# Shaping a nanobody against a Bacillaceae thioesterase

A methionine, greasy and flexible, sits between two acidic residues on the surface of our target, a thioesterase from Bacillaceae. The binder that faces it is a nanobody of 118 residues.

Target sequence: METIFTLQTQKEDIDSLGHVNNCRYVKFLEDARVNWYEKCGLSLNDFQEMDIGTVVLKMEVLYLKEATLGDHLKVITRPEFLGNTSFVFKQDIYNQFDEHITDAKVTMVMFDTLLRKSIKVIDQFAQYFK

Starting nanobody: QVQLQESGGGLVQAGGSLRLSCAASGTTYEIYSMGWYRQAPGKEREFVATIYRKGKANYADSVKGRFTISRDNAKNTVYLQMNSLKPEDTAVYYCAVQSIEDPTAEYWGQGTQVTVSS

A model of the two together, with the target as the first chain:
Amino acid sequence: METIFTLQTQKEDIDSLGHVNNCRYVKFLEDARVNWYEKCGLSLNDFQEMDIGTVVLKMEVLYLKEATLGDHLKVITRPEFLGNTSFVFKQDIYNQFDEHITDAKVTMVMFDTLLRKSIKVIDQFAQYFK
Amino acid sequence: QVQLQESGGGLVQAGGSLRLSCAASGTTYEIYSMGWYRQAPGKEREFVATIYRKGKANYADSVKGRFTISRDNAKNTVYLQMNSLKPEDTAVYYCAVQSIEDPTAEYWGQGTQVTVSS
């Protein structure tokens, strides 16, 4: 399942050089992953009720082109790889001109918040990995 | 060692209903999650439904609104109520559980045949 998350850059995203701060791209990627989980039918409240969370194990980010104030960005999130307790997203950010802004792979671990242990990736996510 | 006993499969006409049961025994640990999976001839095993210890249930898109999963924690038993059955629901249905002792591992039943005739 591929999802598209859209946003418009705001003043809080912009550094002193007039460009989107590189840490803000990480936030955009995170917001897009939360949207992906919601499209699977799982809200943050559902994670609490299941005593689960996700944690980032590894993030590989290529900053291909800068964004500036008022840009309309699309963050595309798709399942890349399924492990036993881990899963990988491929995430890409494009601007309003369809230019490739950011190329990312993000490795997540499924985690039980009460046991403090990694757990098998829940079936609600796993079903969308090939 | 966890042992799983499935029951409730059989032959049913399209539009009919079946209720599957799966009892888990052989463990002193709480069951973390219980679920149902199915495998049709010539196809890979697919997720059907899972229920967690606090009662949150998750479903495959193909069965939402037709199937209901529930669990009885006192009996370590999971149920799958299957309504509005279709010929494409024909498969061997497997029960699977994760114990709290090792939530990265799953224990599987032998499976029960469900056949839906048109």
């Amino acid at each position: 399942m591929e999802t598209i998350f859209t946003l418009q850059t705001q003043k809080e995203d912009i550094d002193s050089l007039g460009h989107v701060n590189n840490c803000r791209y990480v936030k955009f990627l995170e917001d897009a992953r939360v949207n992906w989980y919601e499209k699977c039918g799982l809200s943050l409240n559902d994670f609490q009720e299941m005593d689960i969370g996700t944690v980032v194990l590894k993030m590989e980010v290529l900053y291909l082109k800068e964004a500036t104030l008022g840009d309309h960005l699309k963050v595309i999130t798709r399942p890349e790889f399924l492990g036993n307790t881990s899963f990988v997203f491929k995430q890409d950010i494009y601007n309003q001109f369809d230019e490739h802004i950011t190329d990312a792979k993000v490795t997540m671990v499924m985690f039980d918040t009460l046991l403090r242990k990694s757990i098998k990736v829940i079936d609600q996510f796993a079903q969308y990995f090939k | 060692q966890v042992q799983l006993q499935e029951s409730g499969g059989g032959l049913v006409q399209a539009g009919g209903s079946l209720r599957l049961s799966c009892a888990a025994s052989g463990t002193t640990y709480e069951i973390y999650s219980m679920g149902w999976y199915r495998q049709a001839p010539g196809k890979e095993r697919e997720f059907v439904a899972t229920i967690y210890r606090k009662g949150k249930a998750n479903y495959a898109d193909s069965v939402k609104g037709r199937f209901t999963i529930s669990r009885d924690n006192a009996k370590n038993t999971v149920y799958l109520q299957m309504n509005s059955l279709k010929p494409e629901d024909t498969a061997v249905y497997y029960c699977a559980v994760q114990s709290i002792e090792d939530p990265t591992a799953e224990y599987w039943g032998q499976g029960t045949q469900v056949t839906v005739s048109s």

All structures and outcomes here are model predictions, and none comes from an experiment. Residues are numbered sequentially along each chain, not by an antibody scheme. Each candidate mutates the current lead, the best nanobody so far, and is compared with it.

## Gln98Asp

Gln98, in the binder's CDR3, only grazes the target's Lys120. Would an aspartate make more of that positive neighbor?

The mutation is predicted to be damaging, and no reliable binding pose emerges. The wider site is rich in acids, so an added negative charge may be unwelcome.

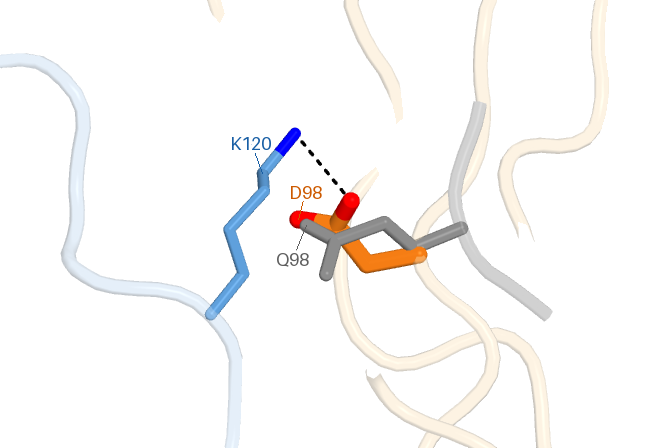
Gln98Asp near the target's Lys120, with the old side chain in gray, the new one in orange and target residues in blue. Each close-up shows one of several predicted models, with close polar atoms joined by dashes; the text counts only contacts that most of the models share.

## Glu106Asp

CDR3's Glu106 packs against the target's Lys120 and forms a salt bridge with it, but also lies near the target's like-charged Asp123. What happens if the acid is shortened?

The change is predicted to be tolerated, and the starting design stays the lead. Asp106 keeps both the packing and the bridge, which probably explains why little changes. It also clears Asp123, while the binder's Asn58 gains a hydrogen bond to the target's Gln124.

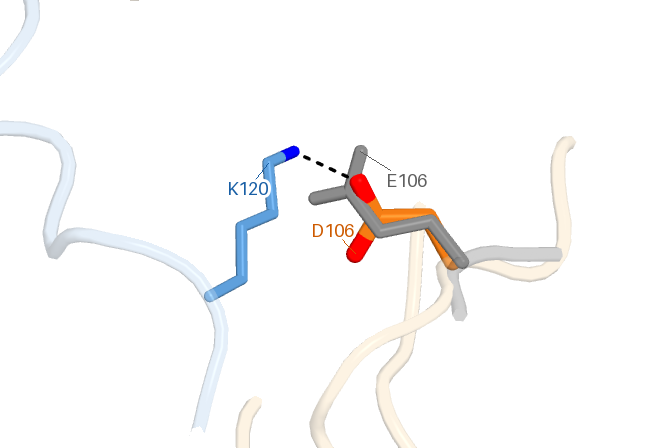
Glu106Asp beside the target's Lys120.

## Tyr52Val/Lys56Gln

In CDR2, Tyr52 rests on the target's Met50 and Ile122, while Lys56 lies against Met50 and pairs with the target's Asp46. Can a small branched residue and a neutral amide take over?

This candidate is predicted to bind more weakly, with no dependable placement. It gives up an aromatic surface and a complementary charge together, and either loss could be responsible.

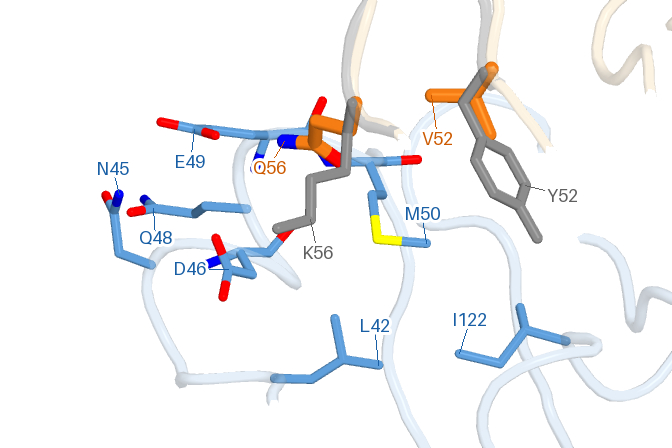
Tyr52Val/Lys56Gln laid onto the lead's pose, near the target's Asp46, Met50 and Ile122.

## Tyr32Asn/Arg53Asp

CDR1's Tyr32 hydrogen-bonds to the target's Asp112 and packs on it and on Ile119. CDR2's Arg53 forms salt bridges with the target's Asp51 and Asp112. How does the pair fare as an amide and an acid?

The prediction is that the pair is damaging, and the pose becomes uncertain. An aspartate facing target aspartates suggests repulsion, though the tyrosine's contacts are removed too.

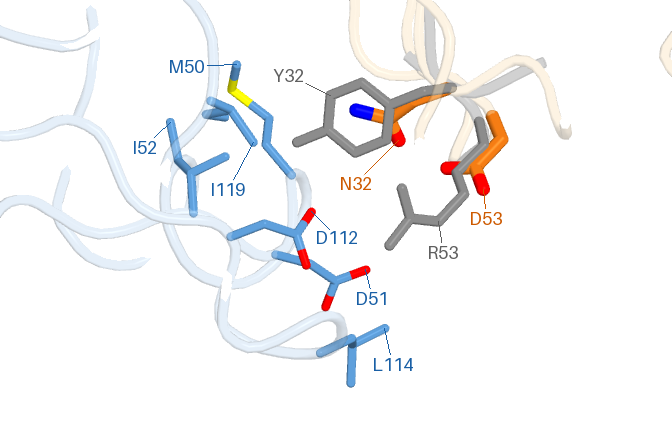
Tyr32Asn/Arg53Asp overlaid on the lead's pose, near the target's Asp51, Asp112 and Ile119.

## Lys54Leu/Tyr59Ile

Both positions lie in CDR2. Lys54 packs and pairs with the target's Asp51, and Tyr59 brushes the target's Gln124 and Gln127. Do aliphatic side chains suit them?

Weaker binding is predicted, and the nanobody finds no clear position. Leucine cannot pair with an acid, but the isoleucine may contribute as well.

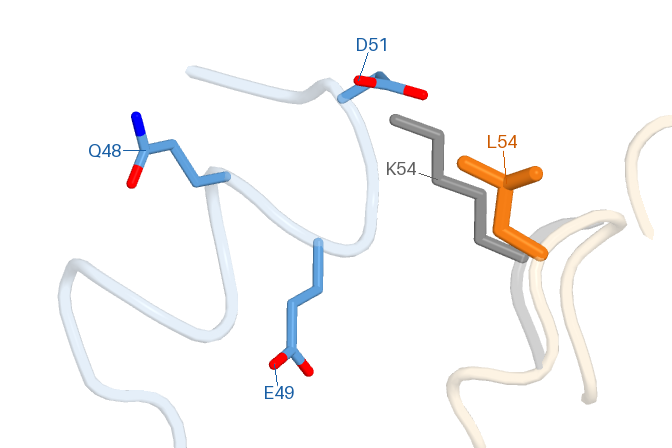
Lys54Leu from this candidate, laid onto the lead's pose near the target's Glu49 and Asp51.

## Lys56Asp/Tyr59Ser

What if Lys56, the partner of the target's Asp46, reverses its charge while the lightly engaged Tyr59 shrinks to serine?

Together these mutations are predicted to be damaging, leaving no trustworthy pose. Asp56 would put acid against acid, a plausible cause that cannot be separated from the loss of the tyrosine.

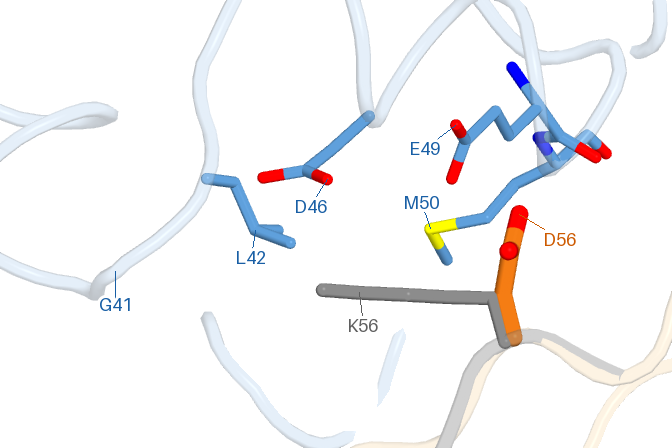
Lys56Asp from this candidate, overlaid on the lead's pose near the target's Asp46, Glu49 and Met50.

## Tyr32Asn

With Arg53 left in place, how much does Tyr32's hold on the target's Asp112 and Ile119 matter?

Asparagine is predicted to be tolerated, and the lead is unchanged. It only skims the target's Met50, and Arg53 loses its bridge to Asp112. New contacts may compensate: the binder's Pro103 reaches the target's Leu115, and its Thr50 switches hydrogen-bond partners from the target's Asp123 to Gln124. This points to Arg53Asp, alone or in combination, as the trouble in the earlier pair.

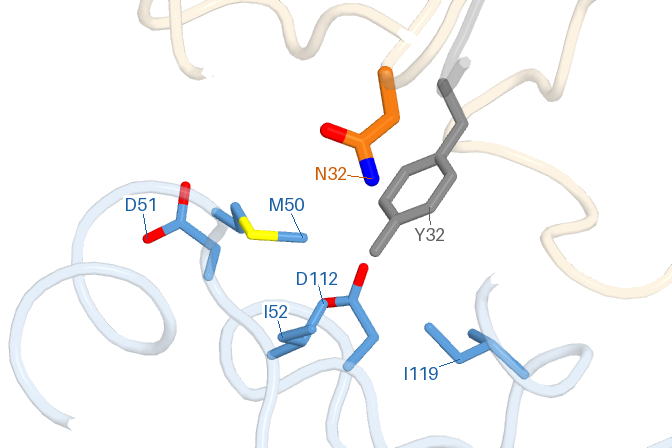
Tyr32Asn among the target's Met50, Asp112 and Ile119.

## Thr50Ser/Tyr52Asp

CDR2's Thr50 hydrogen-bonds to the target's Asp123, and Tyr52 covers the target's Met50 and Ile122. Will smaller polar residues serve?

The candidate is expected to bind more weakly, and its docking is unresolved. Serine keeps a hydroxyl, so the likelier problem is a carboxylate facing hydrophobic side chains, although neither mutation is tested alone.

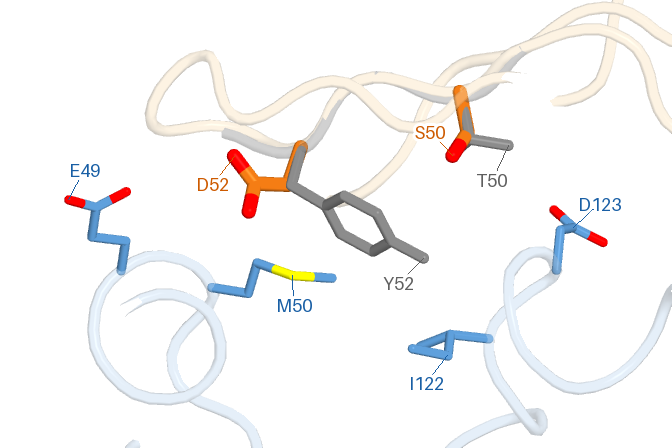
Thr50Ser/Tyr52Asp laid onto the lead's pose, near the target's Met50, Ile122 and Asp123.

## Tyr32Phe/Asn58Arg

Phenylalanine removes the hydroxyl from Tyr32, which hydrogen-bonds to the target's Asp112. Arginine lengthens CDR2's Asn58, which packs on the target's Gln124. What do they do together?

They are predicted to be damaging, and no convincing complex forms. Since asparagine at 32 manages without that hydrogen bond, the bulky Arg58 is a reasonable suspect, but phenylalanine is not cleared.

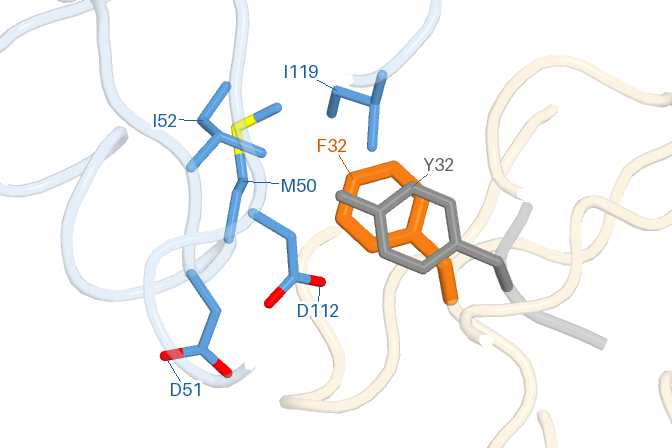
Tyr32Phe from this candidate, near the target's Asp112 and Ile119.

## Arg53Leu/Tyr59Phe

Arg53 bridges to the target's Asp51 and Asp112, whereas Tyr59 has only glancing contact with the target's Gln124 and Gln127. Can both become nonpolar?

Binding is predicted to be weaker, with the pose in doubt. Losing a positive charge beside the aspartates seems more consequential than losing a hydroxyl, though the two changes come together.

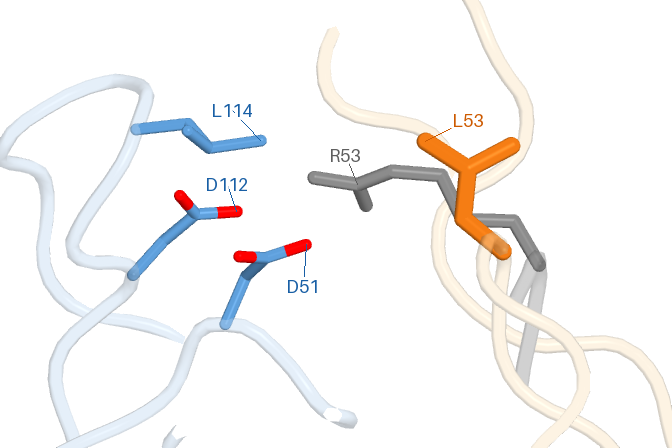
Arg53Leu from this candidate, near the target's Asp51, Asp112 and Leu114.

## Ala57Gly/Gln98Ser

CDR2's Ala57 has no lasting contact with the target, and Gln98 just reaches the target's Lys120. Does trimming them make a difference?

The pair is predicted to be advantageous and becomes the current lead. Neither new residue holds the target, yet their surroundings adjust. The binder's Tyr32 gains packing on the target's Leu115, Tyr52 reaches the target's Ile52, and Lys56 hydrogen-bonds to the backbone of the target's Gly41. Some contacts go, including the backbone bond between Pro103 and the target's Lys120. The loops may settle differently, but the contacts do not show which mutation helps.

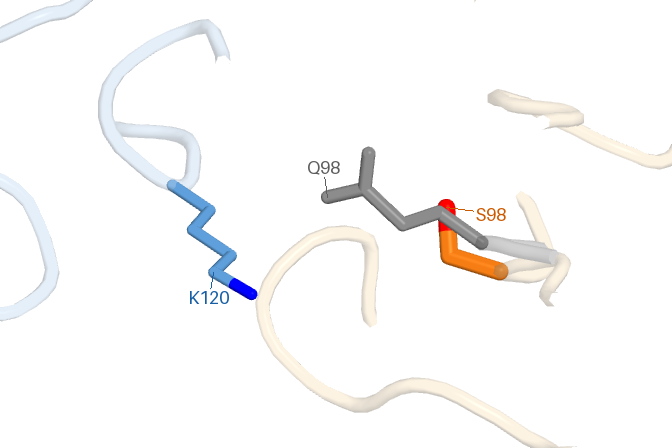
Gln98Ser from this candidate, near the target's Lys120.

## Lys54Tyr

In the current lead, Lys54 still forms a salt bridge with the target's Asp51. Is an aromatic ring a fair exchange?

Here tyrosine is predicted to be severely damaging, and no credible pose remains. This lead may depend on that charge pair, which tyrosine cannot supply.

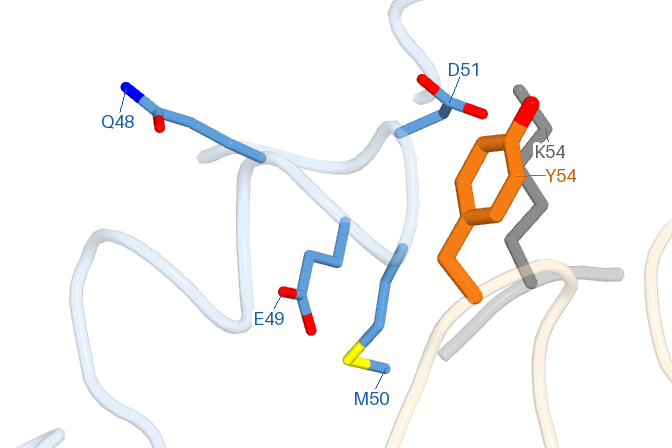
Lys54Tyr near the target's Glu49, Met50 and Asp51.

## Tyr32Lys

Tyr32 now packs on the target's Asp112, Leu115 and Ile119 and hydrogen-bonds to Asp112. What would a lysine do in its place?

This candidate is predicted to bind more tightly, and it takes over as lead. Lys32 forms a salt bridge with Asp112 and hydrogen-bonds to the backbone of the target's Met50 and Asp51. An ammonium group suits this cluster of oxygens, which probably outweighs the lost packing. Nearby, the binder's Arg53 pairs with Asp51 and Lys54 leans on the target's Glu49, while Tyr52 lets go of the target's Ile52 and Ile122.

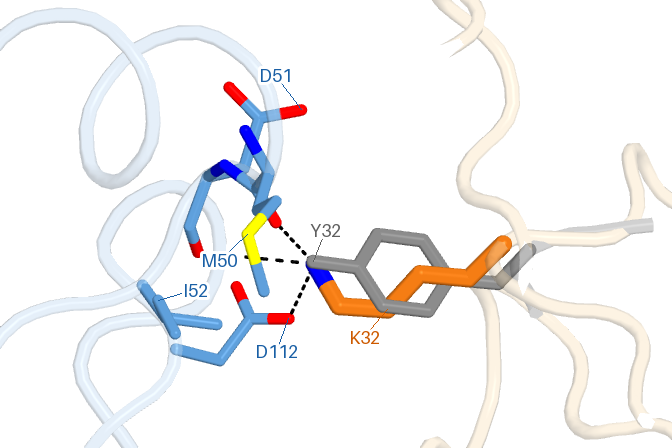
Tyr32Lys near the target's Met50, Asp51 and Asp112, with the old binder laid onto the new pose.

## Tyr52Val

Tyr52 now packs only on the target's Met50. Is valine enough for that job?

The mutation is predicted to be highly damaging, with no settled pose. Valine is hydrophobic but short, so the ring's reach and broad face appear to matter.

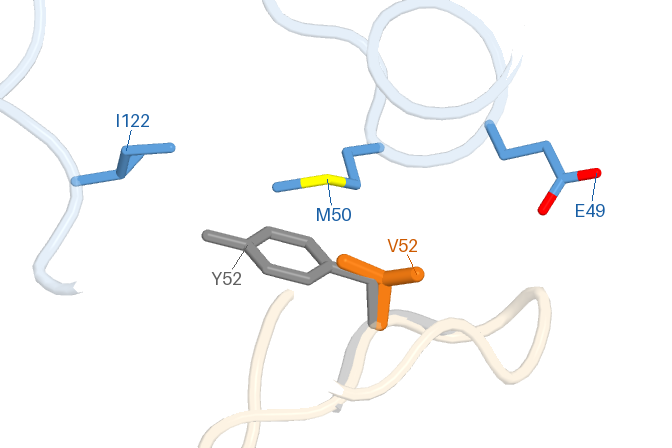
Tyr52Val overlaid on the lead's pose, near the target's Glu49, Met50 and Ile122.

## Lys54Tyr/Asn58Leu

In this lead, Lys54 rests on the target's Glu49 without a salt bridge, and Asn58 rests on the target's Gln124. How do tyrosine and leucine fare here?

Tighter binding is predicted, making this the current lead. Tyr54 hydrogen-bonds to the target's Asp46 and packs on Asp46, Glu49 and Met50. Leu58 keeps the Gln124 contact and adds the target's hydrophobic Leu42, while Arg53 loses its bridge to Asp51.

The same tyrosine was damaging earlier. Perhaps Lys32 now supplies the charge this region needs, or perhaps Leu58 makes the difference. Neither mutation is tested alone on this background.

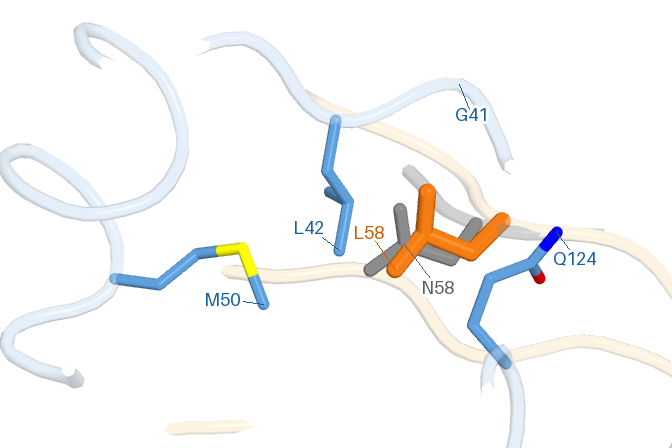
Asn58Leu from this candidate, near the target's Leu42, Met50 and Gln124.

## Glu106Asp

Glu106 retains its salt bridge with the target's Lys120. Does shortening it matter in the remodelled interface?

Once again it is predicted to be tolerated, and the lead keeps its glutamate. This time Asp106 makes no persistent contact, which suggests that the bridge contributes little.

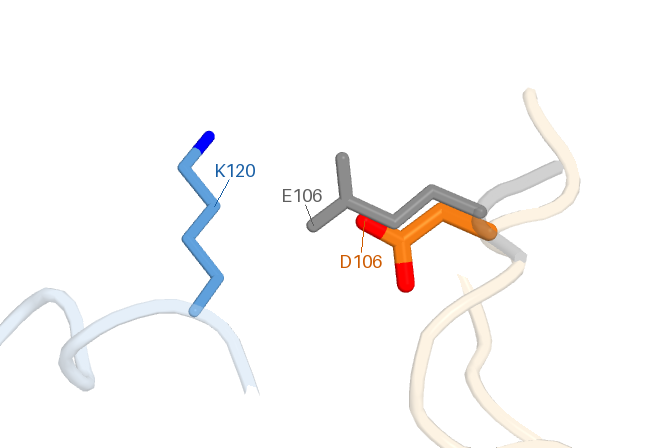
Glu106Asp near the target's Lys120.

## Tyr52Leu/Lys56Arg

Tyr52 lies on the target's Met50, and Lys56 engages the target's Asp46 and the backbone of Gly41. Is it enough to preserve hydrophobicity at one and charge at the other?

The candidate is predicted to bind far more weakly, and its placement is unreliable. Shape probably matters too: leucine lacks the flat ring, and arginine's broad tip may not fit where lysine's does. Either could account for the result.

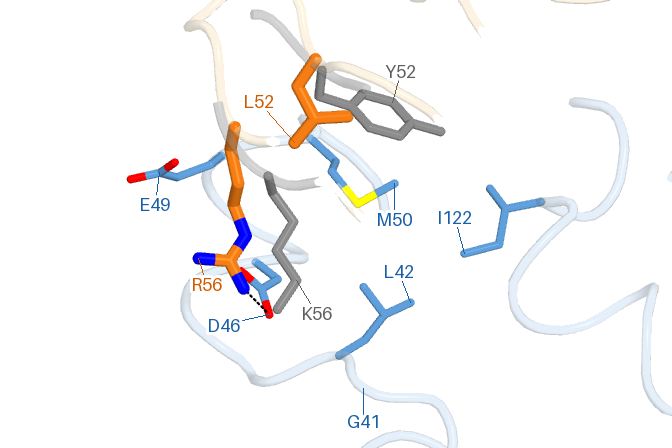
Tyr52Leu/Lys56Arg near the target's Gly41, Asp46 and Met50.

## Thr50Tyr/Ile100Arg

The binder's Thr50 now only grazes the target's Asp123, and CDR3's Ile100 skims the target's Leu114 and Leu115. Can larger side chains take up the slack?

The pair is predicted to be strongly damaging. The pose shifts, Tyr50 finds no stable partner, and Arg100 merely brushes Leu115. Lys32 also loses its hydrogen bond to the backbone of the target's Met50. Added bulk at either position may push the nanobody out of register.

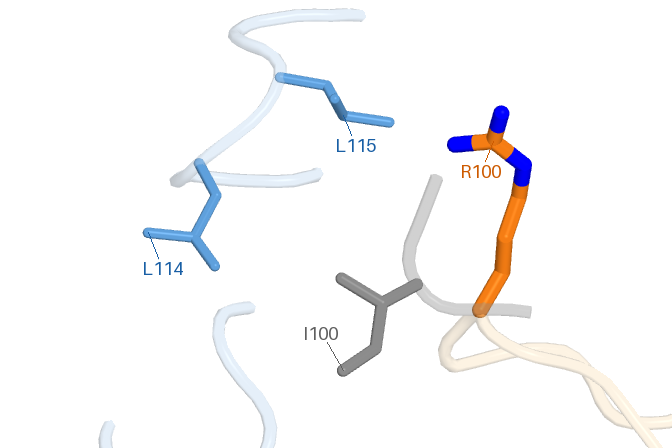
Ile100Arg from this candidate, near the target's Leu114 and Leu115.

## What this target wants

The best design carries Tyr32Lys/Lys54Tyr/Ala57Gly/Asn58Leu/Gln98Ser. It is predicted to bind far more tightly than the starting nanobody, with a confidently modelled interface.

Final nanobody: QVQLQESGGGLVQAGGSLRLSCAASGTTYEIKSMGWYRQAPGKEREFVATIYRYGKGLYADSVKGRFTISRDNAKNTVYLQMNSLKPEDTAVYYCAVSSIEDPTAEYWGQGTQVTVSS

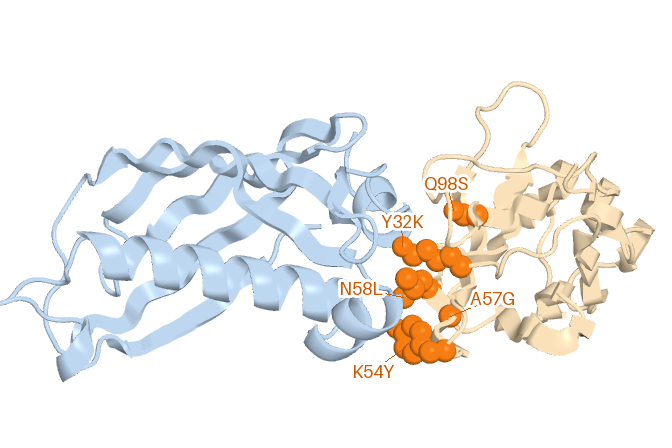
The final complex, with the target in pale blue, the binder in pale orange and side chains that differ from the start as orange spheres.

The predictions favor aromatic cover for the target's Met50, with positive charges on either side. Tyr52 and Tyr54 pack on the methionine, Lys32 meets the target's Asp112 and nearby backbone, and Lys56 meets the target's Asp46 and Gly41. Tyr54 is favored only alongside Lys32 and Leu58, the latter giving the target's Leu42 a hydrophobic partner. Small residues at 57 and 98 are favored as a pair.

Other contacts complete the modelled interface. The framework's Tyr37, Phe47 and Asp61, never mutated here, join Tyr59 along the target's helix from Asp123 to Tyr128. Pro103 packs on the target's Leu115 and Ile119, and either acid serves at binder position 106.

The predictions argue against replacing the ring at 52 and against aspartate at 98. With less certainty, because the mutations came in pairs, they also disfavor acids at 53 and 56, leucine at 53, arginine at 56 or 58, and extra bulk at 50 and 100.